A minibinder against a PIN domain nuclease

The target was a PIN domain nuclease from Candidatus Roizmanbacteria, possibly one domain of a longer protein.

Target sequence: MINILLDTSAFIWTISNPDRLSKKAKEVYLDEDNACFLSVVSTWEMIVKFNFGKLPLPEQPEKIITSQVAQHSIQIISLEMNDILQLSKLHNIKSHKDPFDRMLACQSLARKMPILTPDPWIKAYEVKTIW

The site was largely helical. It offered the nonpolar side chains of W44, V48, F52, L79, M81, I84, L85, L87, P99, F100 and M103, together with polar S88 and positively charged K54 and R102.

Starting binder, 78 residues: MSSKKENRNLKLTSIKVEPSEDGESFYFIPTFEGDGKRRTFELDFDEFEEVVEEYVEKRLSDSELEELIEEKLEKRRQ

The predicted pose of the binder on its target:
Amino acid sequence: MINILLDTSAFIWTISNPDRLSKKAKEVYLDEDNACFLSVVSTWEMIVKFNFGKLPLPEQPEKIITSQVAQHSIQIISLEMNDILQLSKLHNIKSHKDPFDRMLACQSLARKMPILTPDPWIKAYEVKTIW
Amino acid sequence: MSSKKENRNLKLTSIKVEPSEDGESFYFIPTFEGDGKRRTFELDFDEFEEVVEEYVEKRLSDSELEELIEEKLEKRRQ
């Protein structure tokens, strides 16, 4: 049994384009013994980028999040002070500074949860990843 | 006043996190409370990273963190 933190792209792909998930990511995501979590950081990323025109989605992100969380037993986790303070220990990667990825990595480290993601830059934060 | 003129019981009570409107970054809004006082600050991502690193590594008190934030923001105005 694994508690798995979805990155934003992985969450969107489970809905819009499941073929972009690797075979392993799909198996882990569909395993009923595993628990999947969506960070409030990812919900902010979807909403803000959609409203700013940077992230095309087939409908309002709020509706997508609500329906998929309910349908797939995904649990939303809040950003707590201990998650935020993890920034003090986060490895600084000069070539990659996506603030959403950094906050997600902080949450992964603070909660000891691997991230379901193919992104090699997230690995560089010394987090555990599954893909 | 002594090095303890910060004899205030300021506590870091919350850190609000807000994404920027363009989705490129975050702002961090720590709030300190104590002795009938409430102080709130706004830091960009880089500023916050620097102060929180020092806060945790040097085990600063919450009052010392508040002072560090004030110093950083004062330098920003210069």
């Amino acid at each position: 049994m694994i508690n798995i933190l979805l990155d934003t792209s992985a969450f969107i792909w489970t809905i819009s384009n499941p073929d972009r998930l690797s075979k392993k990511a799909k198996e882990v995501y569909l395993d009923e013994d595993n628990a999947c979590f969506l960070s409030v950081v990812s919900t902010w990323e979807m909403i803000v980028k959609f409203n700013f025109g940077k992230l095309p989605l087939p409908e309002q992100p709020e509706k997508i999040i609500t329906s998929q969380v309910a349908q797939h037993s995904i649990q939303i986790i809040s950003l707590e002070m201990n998650d935020i303070l993890q920034l003090s220990k986060l490895h600084n990667i000069k070539s990659h500074k996506d603030p959403f990825d950094r906050m997600l990595a902080c949450q992964s480290l603070a909660r000891k949860m691997p991230i379901l993601t193919p992104d090699p830059w997230i690995k560089a934060y010394e987090v555990k990843t599954i893909w | 006043m002594s090095s303890k003129k910060e004899n205030r019981n300021l506590k870091l009570t919350s850190i609000k996190v807000e994404p920027s409107e363009d989705g490129e970054s975050f702002y961090f809004i720590p709030t300190f409370e104590g002795d009938g006082k409430r102080r709130t600050f706004e830091l960009d991502f880089d500023e916050f990273e620097e102060v929180v690193e020092e806060y945790v590594e040097k085990r600063l008190s919450d009052s010392e963190l508040e002072e560090l934030i004030e110093e950083k923001l004062e330098k920003r105005r210069q």

The binder met this surface with two strands, the loop between them and its first helix. All structures and effects described here came from computational prediction, and none was measured. Each step was compared with the working design, the best one found up to that point.

1. Provided E53R was present, the binder's predicted hold on the target tightened greatly. The glutamate, on the first helix, had only grazed target S88. Arginine lay against that serine and hydrogen-bonded to the backbone of target S88 and L90. Its long reach and hydrogen-bond donors probably suited the backbone carbonyls there, which glutamate could not satisfy. E53R entered the working design.

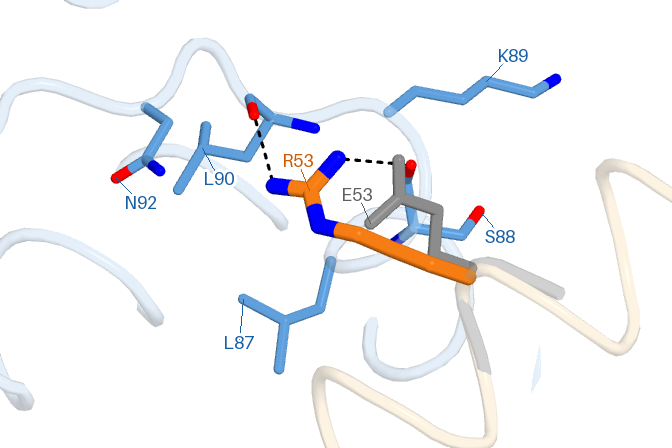
E53R beside target S88 and L90, with the old side chain in gray, the new one in orange and target residues in blue. In every panel, a dashed line is a polar contact in that particular model; a bond that most other predictions lack is treated as absent in the text.

2. The consequence of P19L was much weaker predicted binding. The proline, on the first strand, had rested against target W44 and V48, whereas the leucine variant could not be placed reliably on the target. The compact ring may have fitted better or fixed a useful backbone shape. Proline was kept.

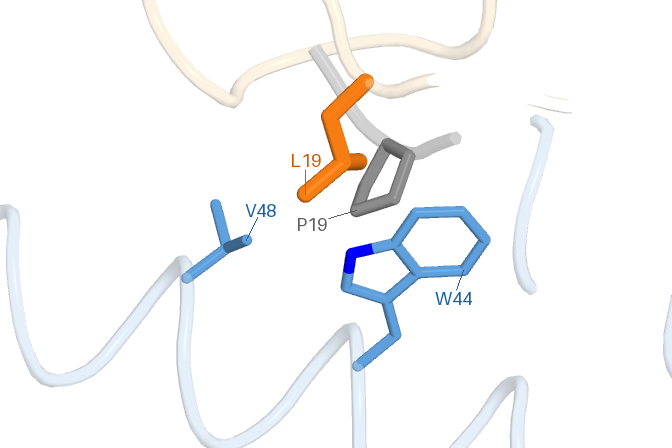
P19L with target W44 and V48.

3. With R53Y on the binder, predicted binding went down. Tyrosine only brushed target S88 and made neither backbone hydrogen bond. Binder V17 also lost contact with target I84, and binder Y55 with target L85. A rigid ring with one hydroxyl apparently could not replace the flexible arginine, which stayed.

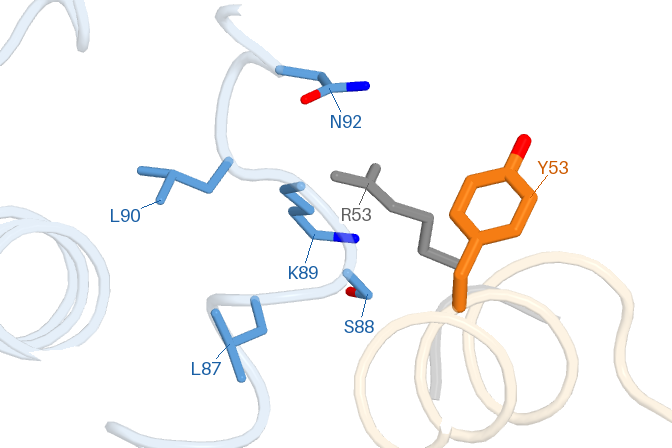
R53Y near target S88 and L90.

4. When D46N+E49L+V52A+R53S was present, the modelled hold loosened sharply, and no dependable complex emerged. On the binder's helix, D46 had made no lasting contact, but E49 had formed a salt bridge with target R102, V52 had touched target L85, L87 and S88, and R53 had bonded to the target backbone. The new side chains offered less charge or less reach, though their separate costs were unknown. The set was discarded.

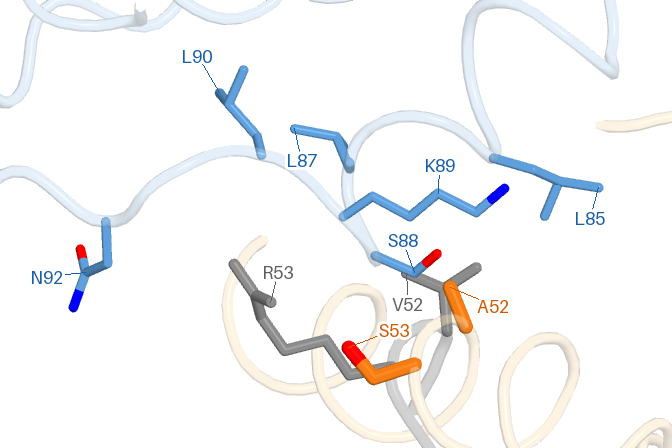
R53S and V52A with target L85, L87, S88 and L90.

5. I15W+D22F+F28W+E49Y resulted in far weaker predicted binding, with the binder's placement uncertain. Binder I15 and F28 had both met target I84, while D22 had lain against target F52 and E49 had paired with target R102. Large aromatics may have crowded the interface, and tyrosine could not form the salt bridge, but no single cause was isolated. None was retained.

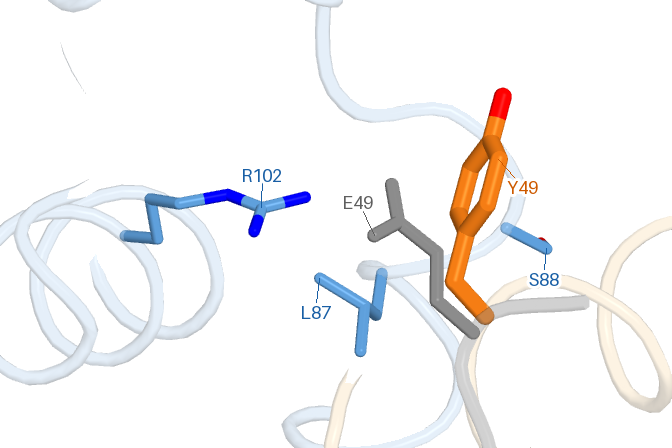
E49Y near target L87, S88 and R102, with the variant laid onto the earlier design's pose.

6. With F28S on the binder, predicted binding fell steeply. The phenylalanine, on the second strand, had covered target I84 and M103. Serine made no persistent contact, and binder V52 lost its contact with target S88. A small polar side chain probably left this hydrophobic patch poorly covered, and phenylalanine remained.

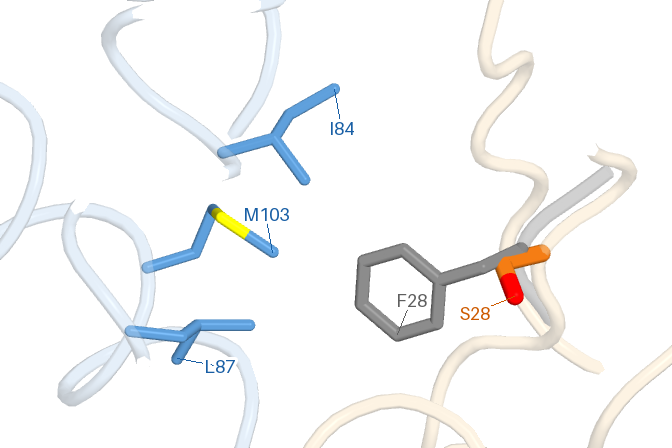
F28S facing target I84, L87 and M103.

7. Once S25V was present, the predicted hold became much looser. Both serine and valine merely skimmed target P99, and binder P19 even gained contact with target F100, so the contacts did not explain the loss. A branched residue may have suited the binder's loop poorly. Serine was kept.

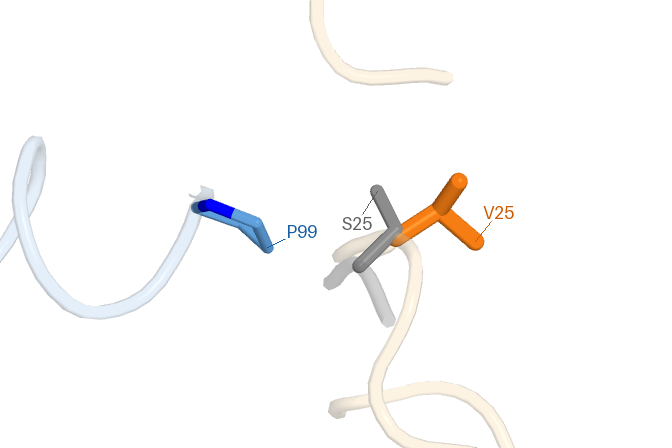
S25V next to target P99.

8. The consequence of L12I+F28Q+E49F+R53I was greatly weakened binding in the model, which found no convincing arrangement. Binder L12 had touched target M81, and the other three positions had supplied the cover over target I84 and M103, the salt bridge and the backbone hydrogen bonds. Steps 3 and 6 made positions 53 and 28 plausible contributors, although these particular mutations were never separated. The working design was unchanged.

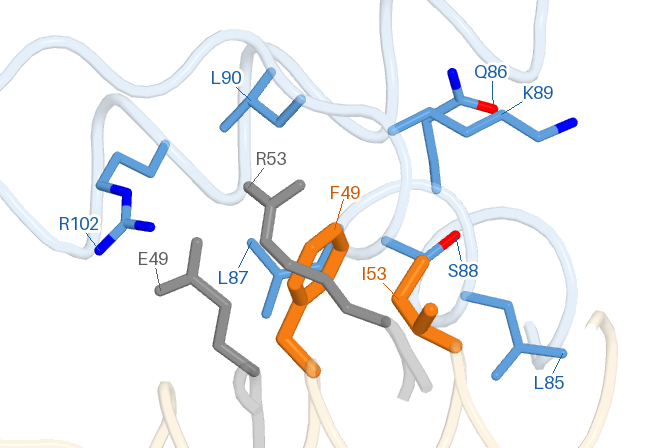
R53I and E49F near target L87, S88, L90 and R102, with the variant laid onto the earlier design's pose.

9. With V56I on the binder, predicted binding dropped a long way. Either residue sat against target S88 from the first helix. Binder L12 gained contact with target L85 while binder Y55 lost it, and R53 added a hydrogen bond to the backbone of target L87. These exchanges gave no clear explanation, though the extra carbon may have nudged the helix. Valine stayed.

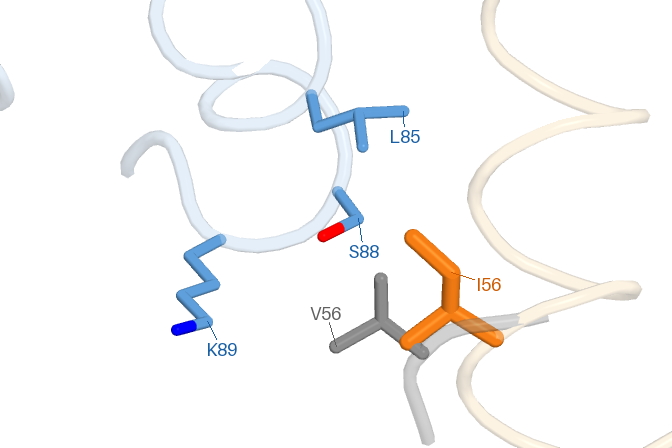
V56I beside target L85, S88 and K89.

10. Given I15K+E24H+F26Y+F45H, the predicted hold slackened greatly, and no trustworthy binding mode appeared. Binder I15 had met target M81 and I84, and E24 had formed a salt bridge with target K54. Binder F26 had lain against target W44, P99, F100 and M103, and F45 against target L87, P99, R102 and M103. Adding polarity to mostly nonpolar contacts while removing a charge pair was a plausible collective cause. The set was dropped.

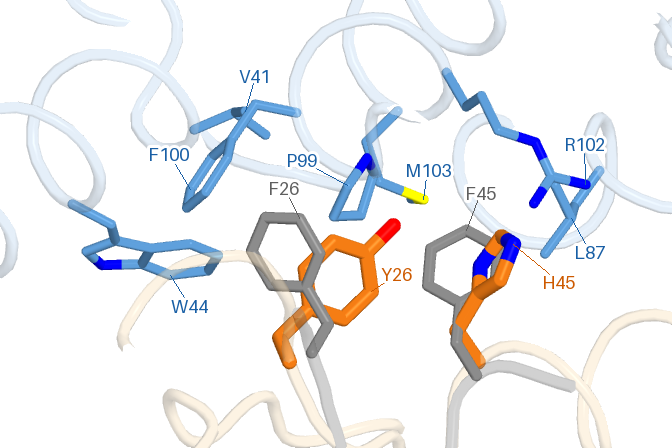
F26Y and F45H among target W44, L87, P99, F100, R102 and M103, with the variant laid onto the earlier design's pose.

11. L12R+E21L+F26L+R53Q led to much weaker computed binding. Binder position 12 still touched target M81, and position 21 still grazed target V48 and F52. Leucine at 26, however, no longer reached target W44, and glutamine at 53 lacked the backbone hydrogen bonds. Binder V52 also lost target S88, while P19 gained target F100. The shorter side chains at 26 and 53 were likely contributors, neither tested alone, and nothing was carried forward.

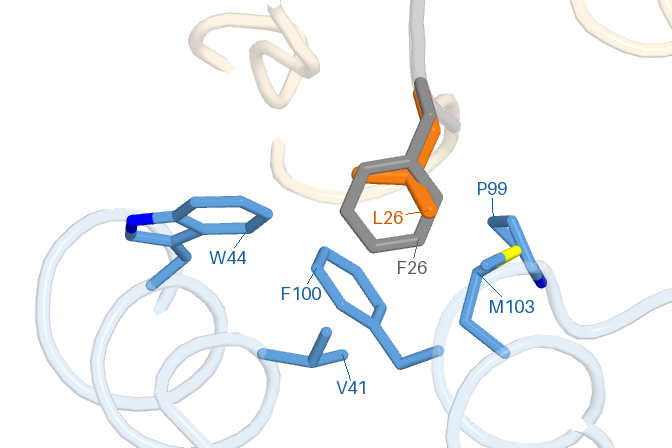
F26L with target W44, P99, F100 and M103.

12. With V17A on the binder, predicted binding went up. Valine, on the first strand, had pressed against target W44, L79 and I84, which alanine touched only lightly. Less bulk may have let the strand settle more comfortably. Binder P19 gained contact with target F100, but it had also done so in steps 7 and 11, so that alone was no explanation. V17A joined the working design.

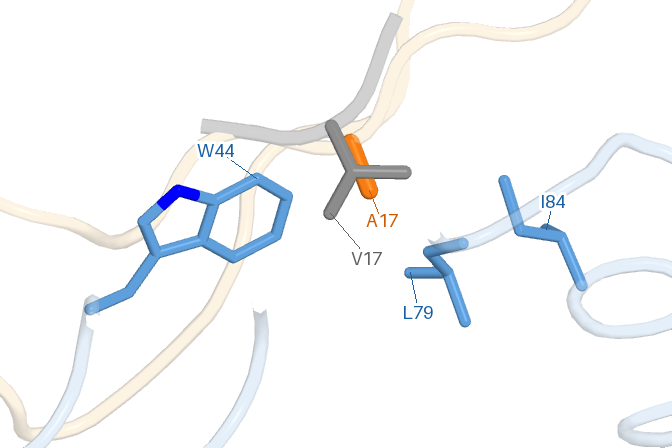
V17A with target W44, L79 and I84.

13. When I15V was present, the predicted hold stayed about the same. Isoleucine, on the first strand, had by then been touching target M81, I84 and L85. Valine kept the first two, suggesting that a smaller branched hydrophobe sufficed and the third contact mattered little. The working design stood.

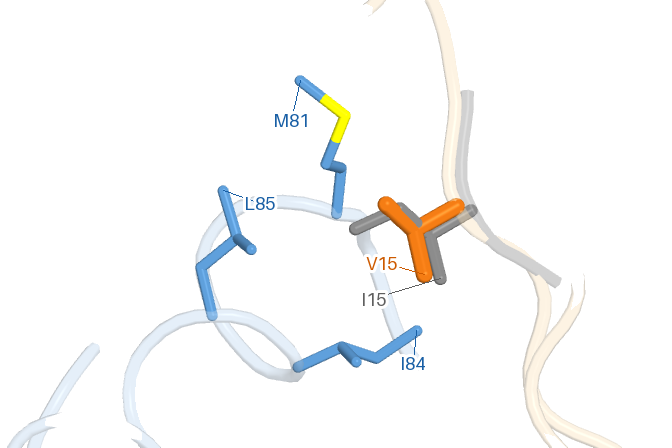
I15V against target M81, I84 and L85.

14. The consequence of R39Y was far weaker predicted binding. Neither residue, on the binder's third strand, made sustained contact with the target. Binder E49 lost contact with target L87 and binder L12 gained target L85, small shifts that left the result unexplained. An effect on the binder's own fold was possible. Arginine was retained.

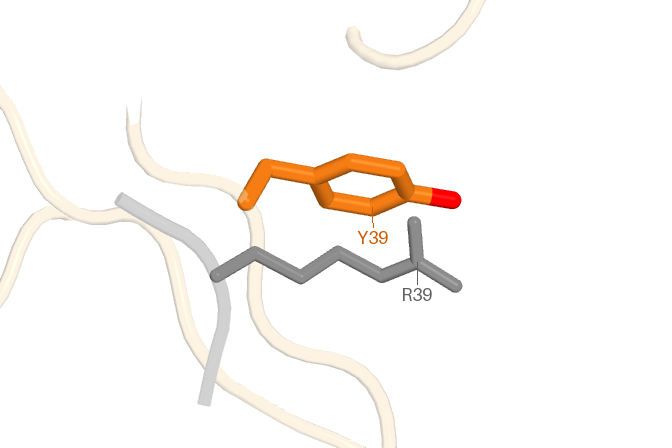
R39Y, with no target residue close enough to be drawn.

15. With E57N on the binder, predicted binding was essentially flat. The glutamate, on the first helix, had no regular partner on the target, and asparagine just brushed target S88. This peripheral position seemed to accept either polar residue, and the mutation was not adopted at this step.

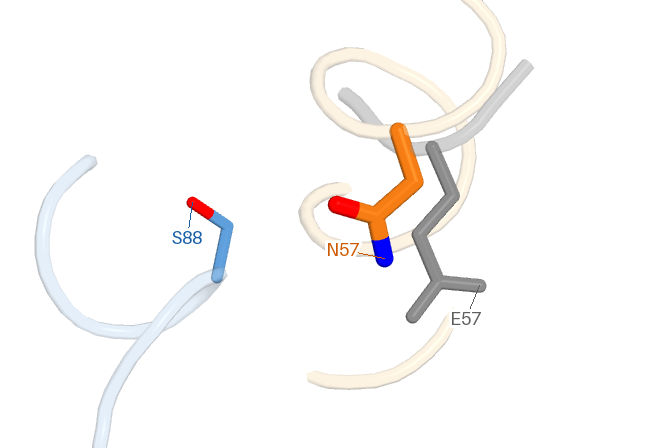
E57N near target S88.

16. Provided I15V+I29F+E57N+L65F was present, the predicted hold tightened. Binder V15 and N57 behaved as in steps 13 and 15, where neither had helped alone. Positions 29, on the second strand, and 65, on the second helix, made no stable target contact before or after, while binder A17 now nestled against target I84. The phenylalanines may have adjusted the binder's internal packing, but no one mutation could be credited. All four entered the working design.

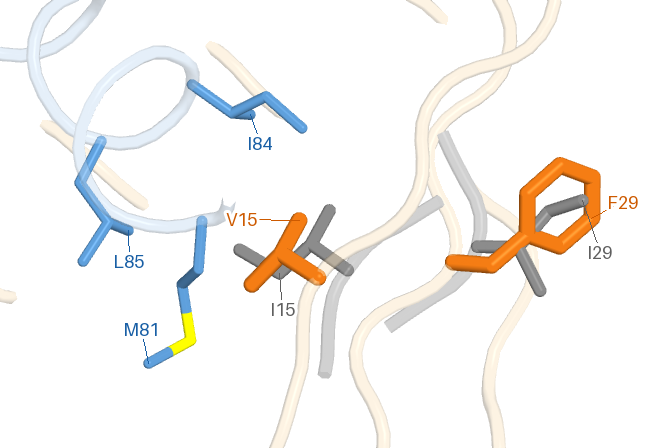
I15V and I29F, with target M81, I84 and L85.

17. F45M left predicted binding roughly preserved. From the first helix, methionine met the same target residues as phenylalanine had: L87, P99, R102 and M103. Binder F28 also gained contact with target L87. Nonpolar bulk therefore seemed more important here than an aromatic ring. With no clear gain, phenylalanine was kept.

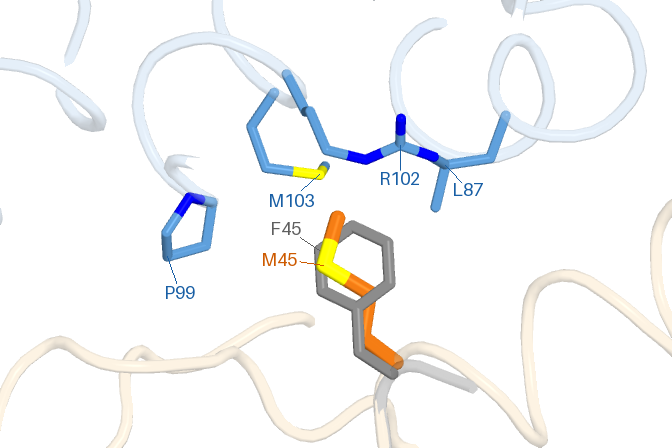
F45M with target L87, P99, R102 and M103.

The best design overall came from step 16 and carried I15V+V17A+I29F+E53R+E57N+L65F. Its interface was modelled with confidence, and its predicted binding far exceeded that of the starting binder.

Final binder: MSSKKENRNLKLTSVKAEPSEDGESFYFFPTFEGDGKRRTFELDFDEFEEVVREYVNKRLSDSEFEELIEEKLEKRRQ

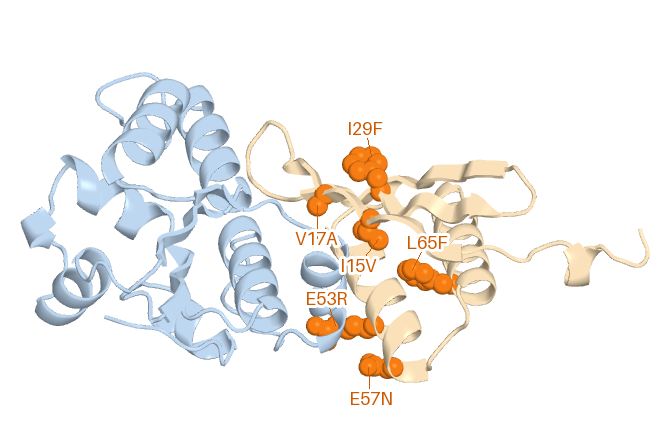
The whole final complex, with the target in pale blue, the binder in pale orange and side chains that differ from the start as orange spheres.

The predictions favored a closely fitted hydrophobic face with polar partners at its edges. On the binder, this meant phenylalanine at 28 over target I84 and M103, phenylalanine or methionine at 45 by target L87 and P99, and isoleucine or valine at 15 against target M81 and I84. Compact residues did best at 17, 19 and 56: alanine, proline and valine, respectively. The clearest single gain came from arginine at 53, donating hydrogen bonds to the backbone of target S88 and L90.

Binder F26 and V52, and the salt bridges from E24 to target K54 and E49 to target R102, persisted in the best design, but they were altered only in combinations, so their individual worth remained uncertain. Binder F48, against target I84 and L87, was never varied. The predictions argued against extra bulk at the compact positions, a small polar residue at 28 and replacement of R53. They also cautioned against treating residues with little target contact as freely changeable, since both S25V and R39Y were costly.